# Reading the interface of a minibinder for a Paenibacillus DUF1854 protein

The starting design is a 64-residue minibinder that rests two helices and their connecting loop against its target, a DUF1854 domain-containing protein from Paenibacillus.

Target sequence: MSNLVYLKQKGNRFSMSFRKEDSLHFEMGGLRYEKVKLVRTFPYSFLDQYISVRSETGEELMLISNLNVLDDASRAVVQEELKQLYMVPVIEQILSIRKQNAYYTWEVQTDFGRVTFTTENAHEHIHSIAPDRWIITDMDARKFLLADLGKLDAASKRYWQQIN

Starting binder: MKLTEKQKKQVLKKMKEMVKEEVKFANKFYKSSGEKPPTESDFAFSESTIESLFEAIAKELKLI

Folding the sequences together gives this model.
Amino acid sequence: MSNLVYLKQKGNRFSMSFRKEDSLHFEMGGLRYEKVKLVRTFPYSFLDQYISVRSETGEELMLISNLNVLDDASRAVVQEELKQLYMVPVIEQILSIRKQNAYYTWEVQTDFGRVTFTTENAHEHIHSIAPDRWIITDMDARKFLLADLGKLDAASKRYWQQIN
Amino acid sequence: MKLTEKQKKQVLKKMKEMVKEEVKFANKFYKSSGEKPPTESDFAFSESTIESLFEAIAKELKLI
């Protein structure tokens, strides 16, 4: 790795910031951009990787390799913006999973509120997109994201283990 | 920065694998909704995004 490429990579990590007011604001290297747009390059598989930051006119200003390179404040702003753009409820807690005949009835707390939904065979309605990250598709084709299994509380993990 | 043809093919192969994985998961999202899922041909990246993604993957593969 050349010293220039290495320094630019580290400088980019520490110089990027995001702020949400009436629109999303992006700042890098002393340059300020208003009304920037975020686009997931892989909206179904690599949800927190390769996020395109685009100007108001559609030009790509930056590709964020992983949201983890952002400082905490900017990462929270970007995560909230992506949530609003893509509208997939994130499961924060599993309150119960009950088997009723051929169906599983889930009650979960999400970042959009408490939701009750049903799935048939858990294996057909639950698929891994990373070791601790899962997509659940209910009988009505609604999608729910389990973003980090390891961060769920103990009761939630016990319910999860009953079906996996 | 110059990559060999073999190295360029390595990066392109990884990008193709990522698109296939994306289509696979997109199909799971659309399976019971009645909507038509995307295909690999529906993934049209802008020229600048293709370049940025290529560079990011090359770095991940430690080719640069």

On the binder's first helix, Glu22 hydrogen-bonds to a target loop at Tyr44 and Ser45. Binder Met18 and Leu53, one from each helix, both lie against target Phe42 and Tyr50. All complexes here are modelled, and all outcomes are predictions rather than measurements.

Each round mutates the baseline, meaning the best design so far.

## Round 1: E21D+A56D

If built, would E21D+A56D beat the baseline at binding?

Result: Probably not; it is predicted to fall short.

Binder Asp56 keeps target Tyr50 and adds Ser65, but a charge may sit poorly beside that ring. Binder position 21 loses a marginal contact, and Phe25 leaves target Tyr44. The baseline stays.

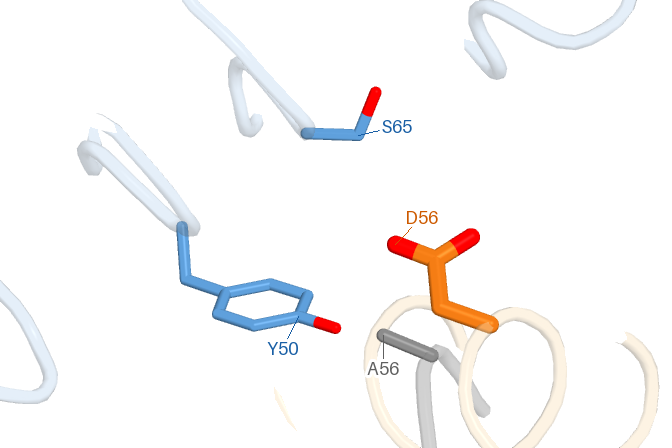
A56D beside target Tyr50 and Ser65, with the old side chain gray, the new one orange and target residues blue. Only one of the repeated predictions is pictured each time, with dashes for its possible hydrogen bonds; the text counts only contacts that most of the models share.

## Round 2: E22Y+F29N+S48H

Does E22Y+F29N+S48H make the binder less effective?

Result: Yes, it is predicted to be far less effective.

The variant cannot be placed reliably, so its contacts are unknown. Losing the hydrogen bonds of binder Glu22 is a plausible cause, though three residues change together. None is kept.

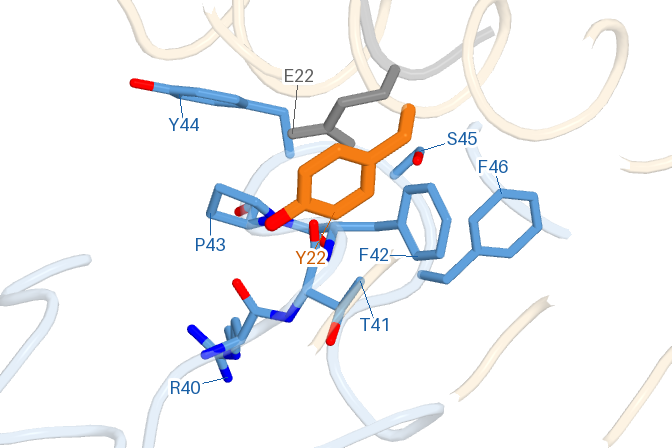
E22Y laid onto the earlier pose, beside target residues Arg40 through Phe46.

## Round 3: F25Y+K28A

What does F25Y+K28A do to the interaction?

Result: It tightens the modelled interaction.

Binder Tyr25 lies against target Tyr44 and Ser45 as phenylalanine did, but gives up Ile129. Position 28, also on the first helix, has no lasting contact either way. The contacts leave the gain unexplained. Both mutations join the baseline.

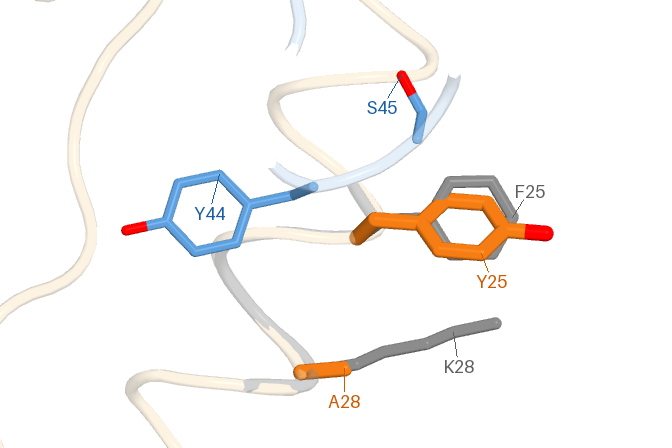
F25Y+K28A with target Tyr44 and Ser45, the old binder laid onto the new pose.

## Round 4: F29N+S46D

With F29N+S46D, is binding predicted to drop?

Result: No, it is predicted to stay about level.

Asp46 in the binder's loop forms a salt bridge with target Arg54. Binder Asn29 still touches target Tyr44, while binder Tyr30 loses its hold there. Gain and loss may cancel, and the baseline stands.

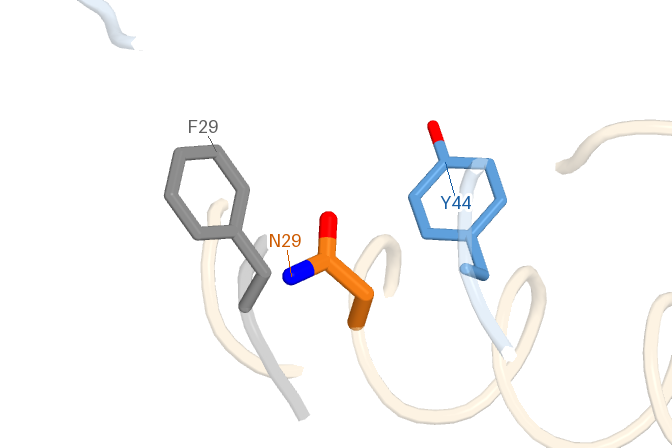
F29N beside target Tyr44.

## Round 5: E35H+F45D

Briefly, what does E35H+F45D mean for binding?

Result: It impairs predicted binding.

Phe45 in the binder's loop rests on target Thr41 and Phe42, whereas aspartate holds neither. Binder position 35 has no regular partner before or after, so lost aromatic packing is the likelier cause. Both mutations are dropped.

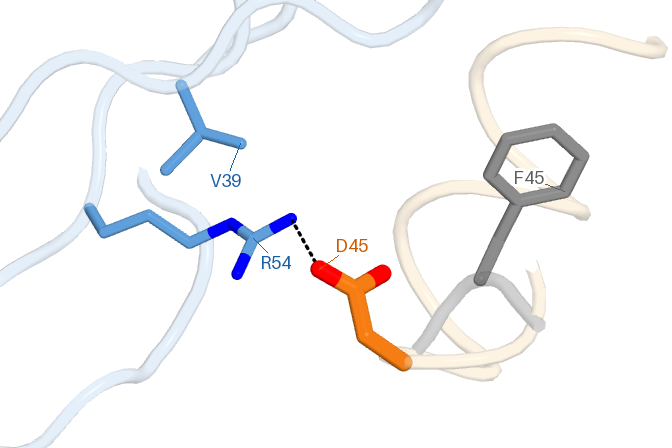
F45D with target Val39 and Arg54.

## Round 6: F29W+E35Q+S52G

How does F29W+E35Q+S52G affect the bound state?

Result: The modelled bound state is destabilised.

Binder Trp29 reaches beyond target Tyr44 to Val88, Ile135 and Lys143, while binder Gln35 stays unengaged. On the second helix, Gly52 loses serine's hydrogen bond to target Glu60 and most contact with Leu63. That loss, or glycine's weak helix propensity, may outweigh the added packing. Nothing carries forward.

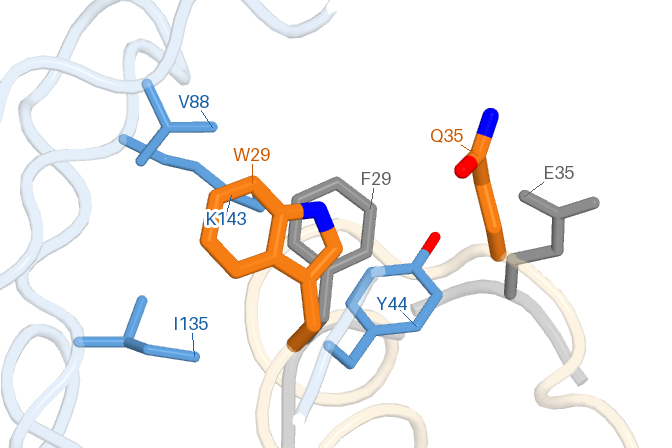
F29W+E35Q with target Tyr44, Val88, Ile135 and Lys143.

## Round 7: E40P+F43W+A56V

Would an E40P+F43W+A56V variant outbind the baseline?

Result: Most likely yes, by the prediction.

In the binder's loop, Phe43 had no stable contact; Trp43 hydrogen-bonds to the backbone of target Arg40 and Thr41 and lies against Pro43 and Tyr44. Binder Val56 meets target Tyr50 and Ser65, as aspartate did, but without a charge. Binder Pro40 has no partner, though it may stiffen the loop. All three are kept and share the credit.

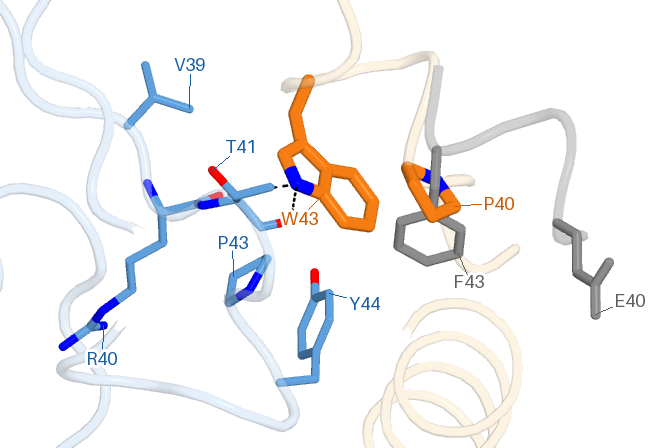
E40P+F43W with target Val39, Arg40, Thr41, Pro43 and Tyr44.

## Round 8: E21D+E22W+L53K

Does E21D+E22W+L53K leave the binder less effective?

Result: Yes, predicted binding is much weaker.

The binder shifts, and its Asp21 takes over Glu22's hydrogen bonds while Trp22 meets target Arg40 and Pro43. Binder Lys53 loses leucine's contacts with target Phe42 and Tyr50, a patch that probably disfavours charge. The baseline remains.

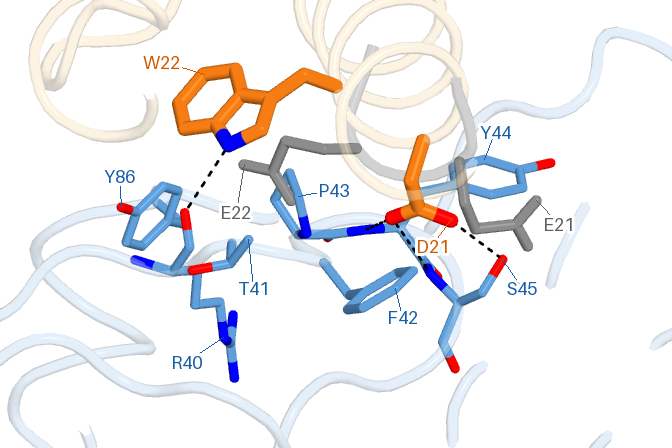
E21D+E22W with target Arg40 through Ser45 and Tyr86.

## Round 9: A26V

What happens to the interaction with A26V?

Result: It is predicted to tighten.

Binder position 26 still touches target Tyr44, and the larger valine may fit it more snugly. Along the same helix, Val19 gains target Phe42 and Glu22 gains target Pro43, although binder Tyr30 and Ser32 lose hydrogen bonds. This lone mutation earns the credit and enters the baseline.

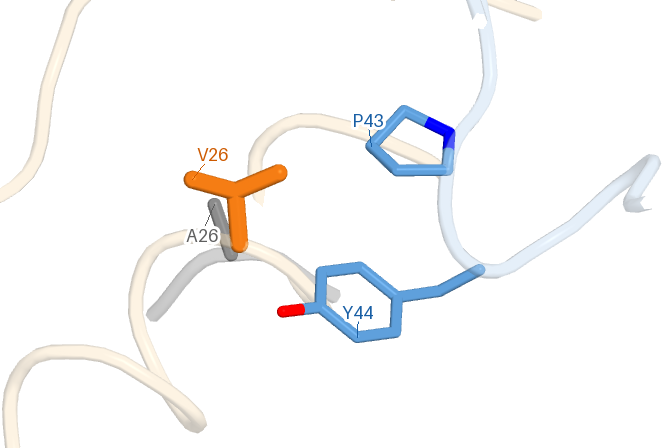
A26V beside target Pro43 and Tyr44.

## Round 10: W43Y

Suppose W43Y is introduced. Is binding expected to drop?

Result: Yes, it is expected to drop.

Binder Tyr43 keeps target Pro43 but loses the hydrogen bond to the Thr41 backbone. This suggests that tryptophan's ring NH is placed to donate where tyrosine's hydroxyl is not. Trp43 stays.

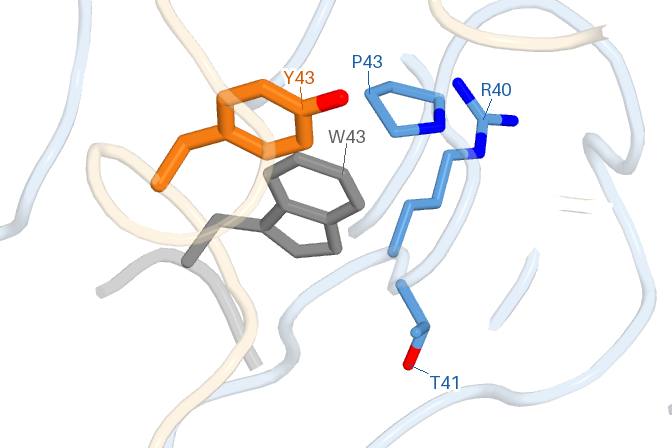
W43Y with target Arg40, Thr41 and Pro43.

## Round 11: E22S+A44Q+S48T

In short, how does binding fare with E22S+A44Q+S48T?

Result: Predicted binding is greatly impaired.

Binder Ser22 retains only target Phe42, presumably being too short for glutamate's hydrogen bonds. Binder Gln44 loses alanine's backbone hydrogen bond to target Arg54, while binder Thr48 settles against target Glu60. The set is discarded.

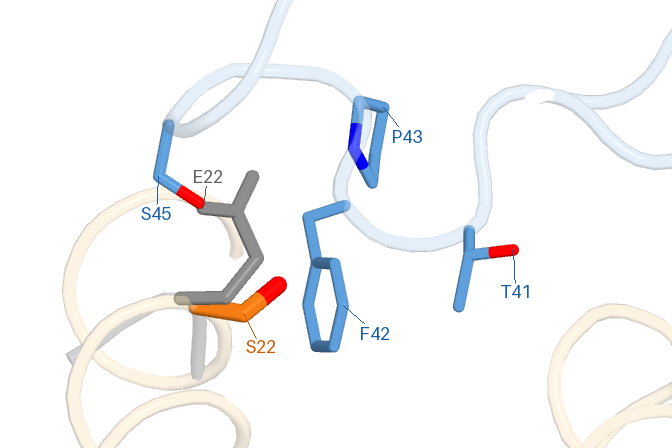
E22S with target Thr41, Phe42, Pro43 and Ser45.

## Round 12: F29L+A44I

How would you describe the bound state after F29L+A44I?

Result: It is strongly destabilised in the model.

Binder Leu29 trades target Val88 for Ile135. Binder Ile44 loses the backbone bond to target Arg54, and its neighbour Phe45 leaves target Thr41 and Phe42 for Arg54. As with glutamine, extra bulk at position 44 may displace the loop. Neither mutation is kept.

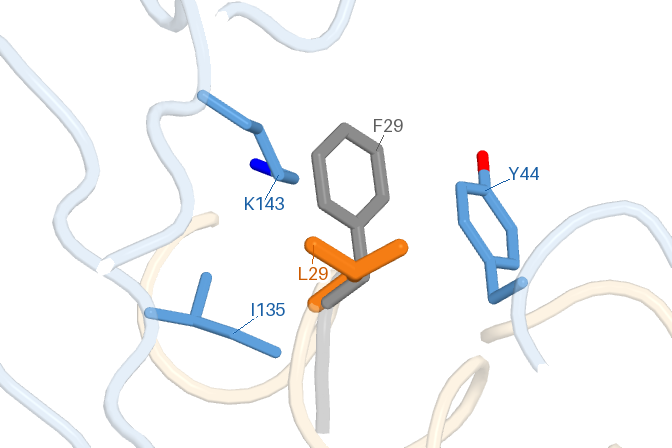
F29L with target Tyr44, Ile135 and Lys143.

## Round 13: E35R+S48R

Would E35R+S48R, once made, bind better than the baseline?

Result: Probably not; it is predicted to fall far short.

Binder Ser48 only grazed the target, whereas Arg48 hydrogen-bonds to target Tyr6 and the Glu60 backbone. Binder Arg35 finds no partner, and Ser52 loses a hydrogen bond to target Lys8. Repulsion near that lysine is possible, but the contacts hardly explain so large a drop. The baseline holds.

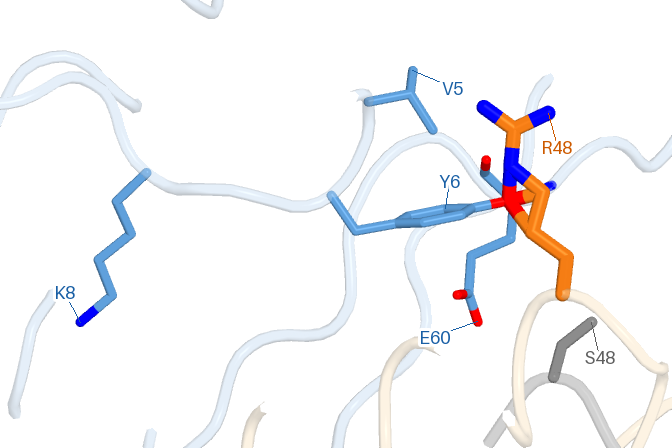
S48R with target Val5, Tyr6, Lys8 and Glu60.

## Round 14: Y30M

Is the binder less effective with Y30M?

Result: Yes, far less, according to the prediction.

Binder Tyr30 merely brushes target Lys143, and methionine makes no lasting contact. Yet the binder shifts: Val19 leaves target Phe42, and Trp43 loses its bond to target Thr41. The tyrosine, which is retained, may brace the binder's own shape.

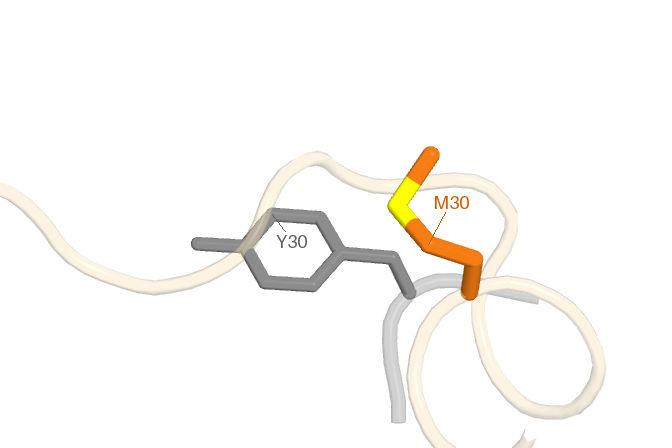
Y30M, with no target residue near enough to draw.

## Round 15: Y25F+V26I

What does Y25F+V26I change about the interaction?

Result: Nothing notable; the predicted interaction holds.

Both binder residues still touch target Tyr44. Binder Phe25 adds target Ile129 and Ile135, while binder Ser52 loses its bond to target Lys8. These conservative swaps seem tolerated together, but are not adopted.

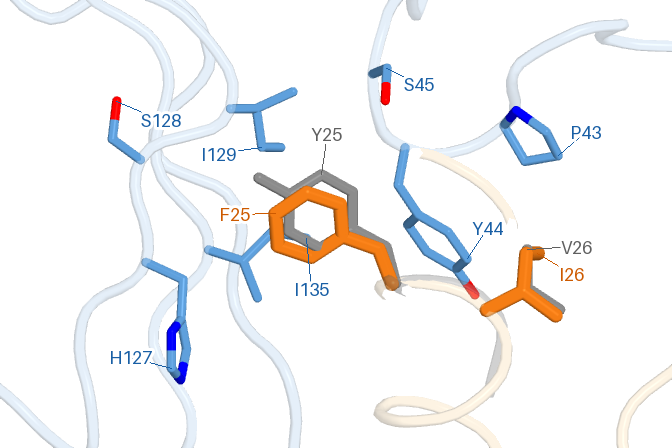
Y25F+V26I with target residues including Tyr44, Ile129 and Ile135.

## Round 16: E22Q+Y30Q+S33M

Given E22Q+Y30Q+S33M, is binding predicted to fall?

Result: Yes, it is predicted to fall sharply.

Binder Gln22 keeps a hydrogen bond to target Ser45 but loses those to the backbone, whose NH groups probably prefer a carboxylate. Binder Met33 newly reaches target Lys143. Because binder Tyr30 is also replaced, the blame cannot rest on E22Q alone. All three are set aside.

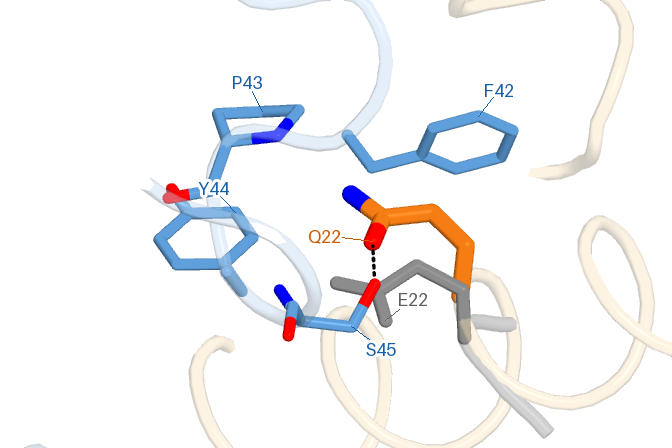
E22Q with target Phe42, Pro43, Tyr44 and Ser45.

## The resulting design

The best design carries F25Y+A26V+K28A+E40P+F43W+A56V. Its interface is modelled with confidence, and it is predicted to bind far better than the starting design.

Final binder: MKLTEKQKKQVLKKMKEMVKEEVKYVNAFYKSSGEKPPTPSDWAFSESTIESLFEVIAKELKLI

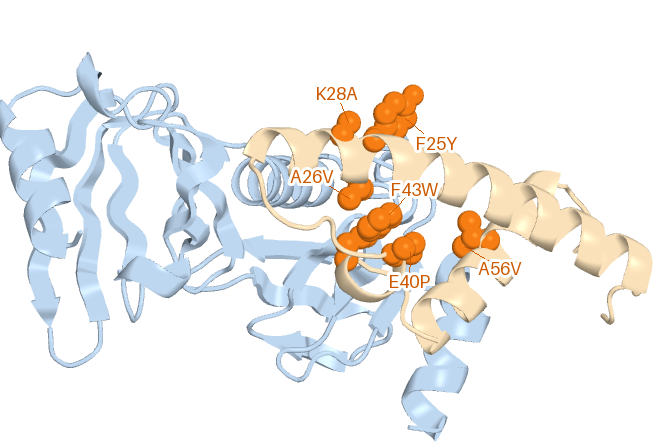
The final complex, with the target pale blue, the binder pale orange and the changed side chains as orange spheres.

## What this target wants

The predictions favor a binder that grips the target loop from Thr41 to Phe46. That calls for glutamate at binder position 22 and tryptophan at 43 to hydrogen-bond with its backbone, and phenylalanine at 45 to pack against it. Target Tyr44 suits an aromatic ring at binder position 25 and a branched hydrophobic residue at 26.

Around target Tyr50, they favor nonpolar binder residues: Met18, Leu53, Val56 and Ile57. The small hydroxyl side chains of binder Thr49 and Ser52 serve the target's charged Arg54, Glu60 and Lys8.

They also favor keeping binder Tyr30, despite its faint contact. Judging from combined mutations, they disfavor bulk at binder position 44, charge at 45, 53 or 56, arginine at 48 and glycine at 52. Added contacts alone do not ensure better predicted binding.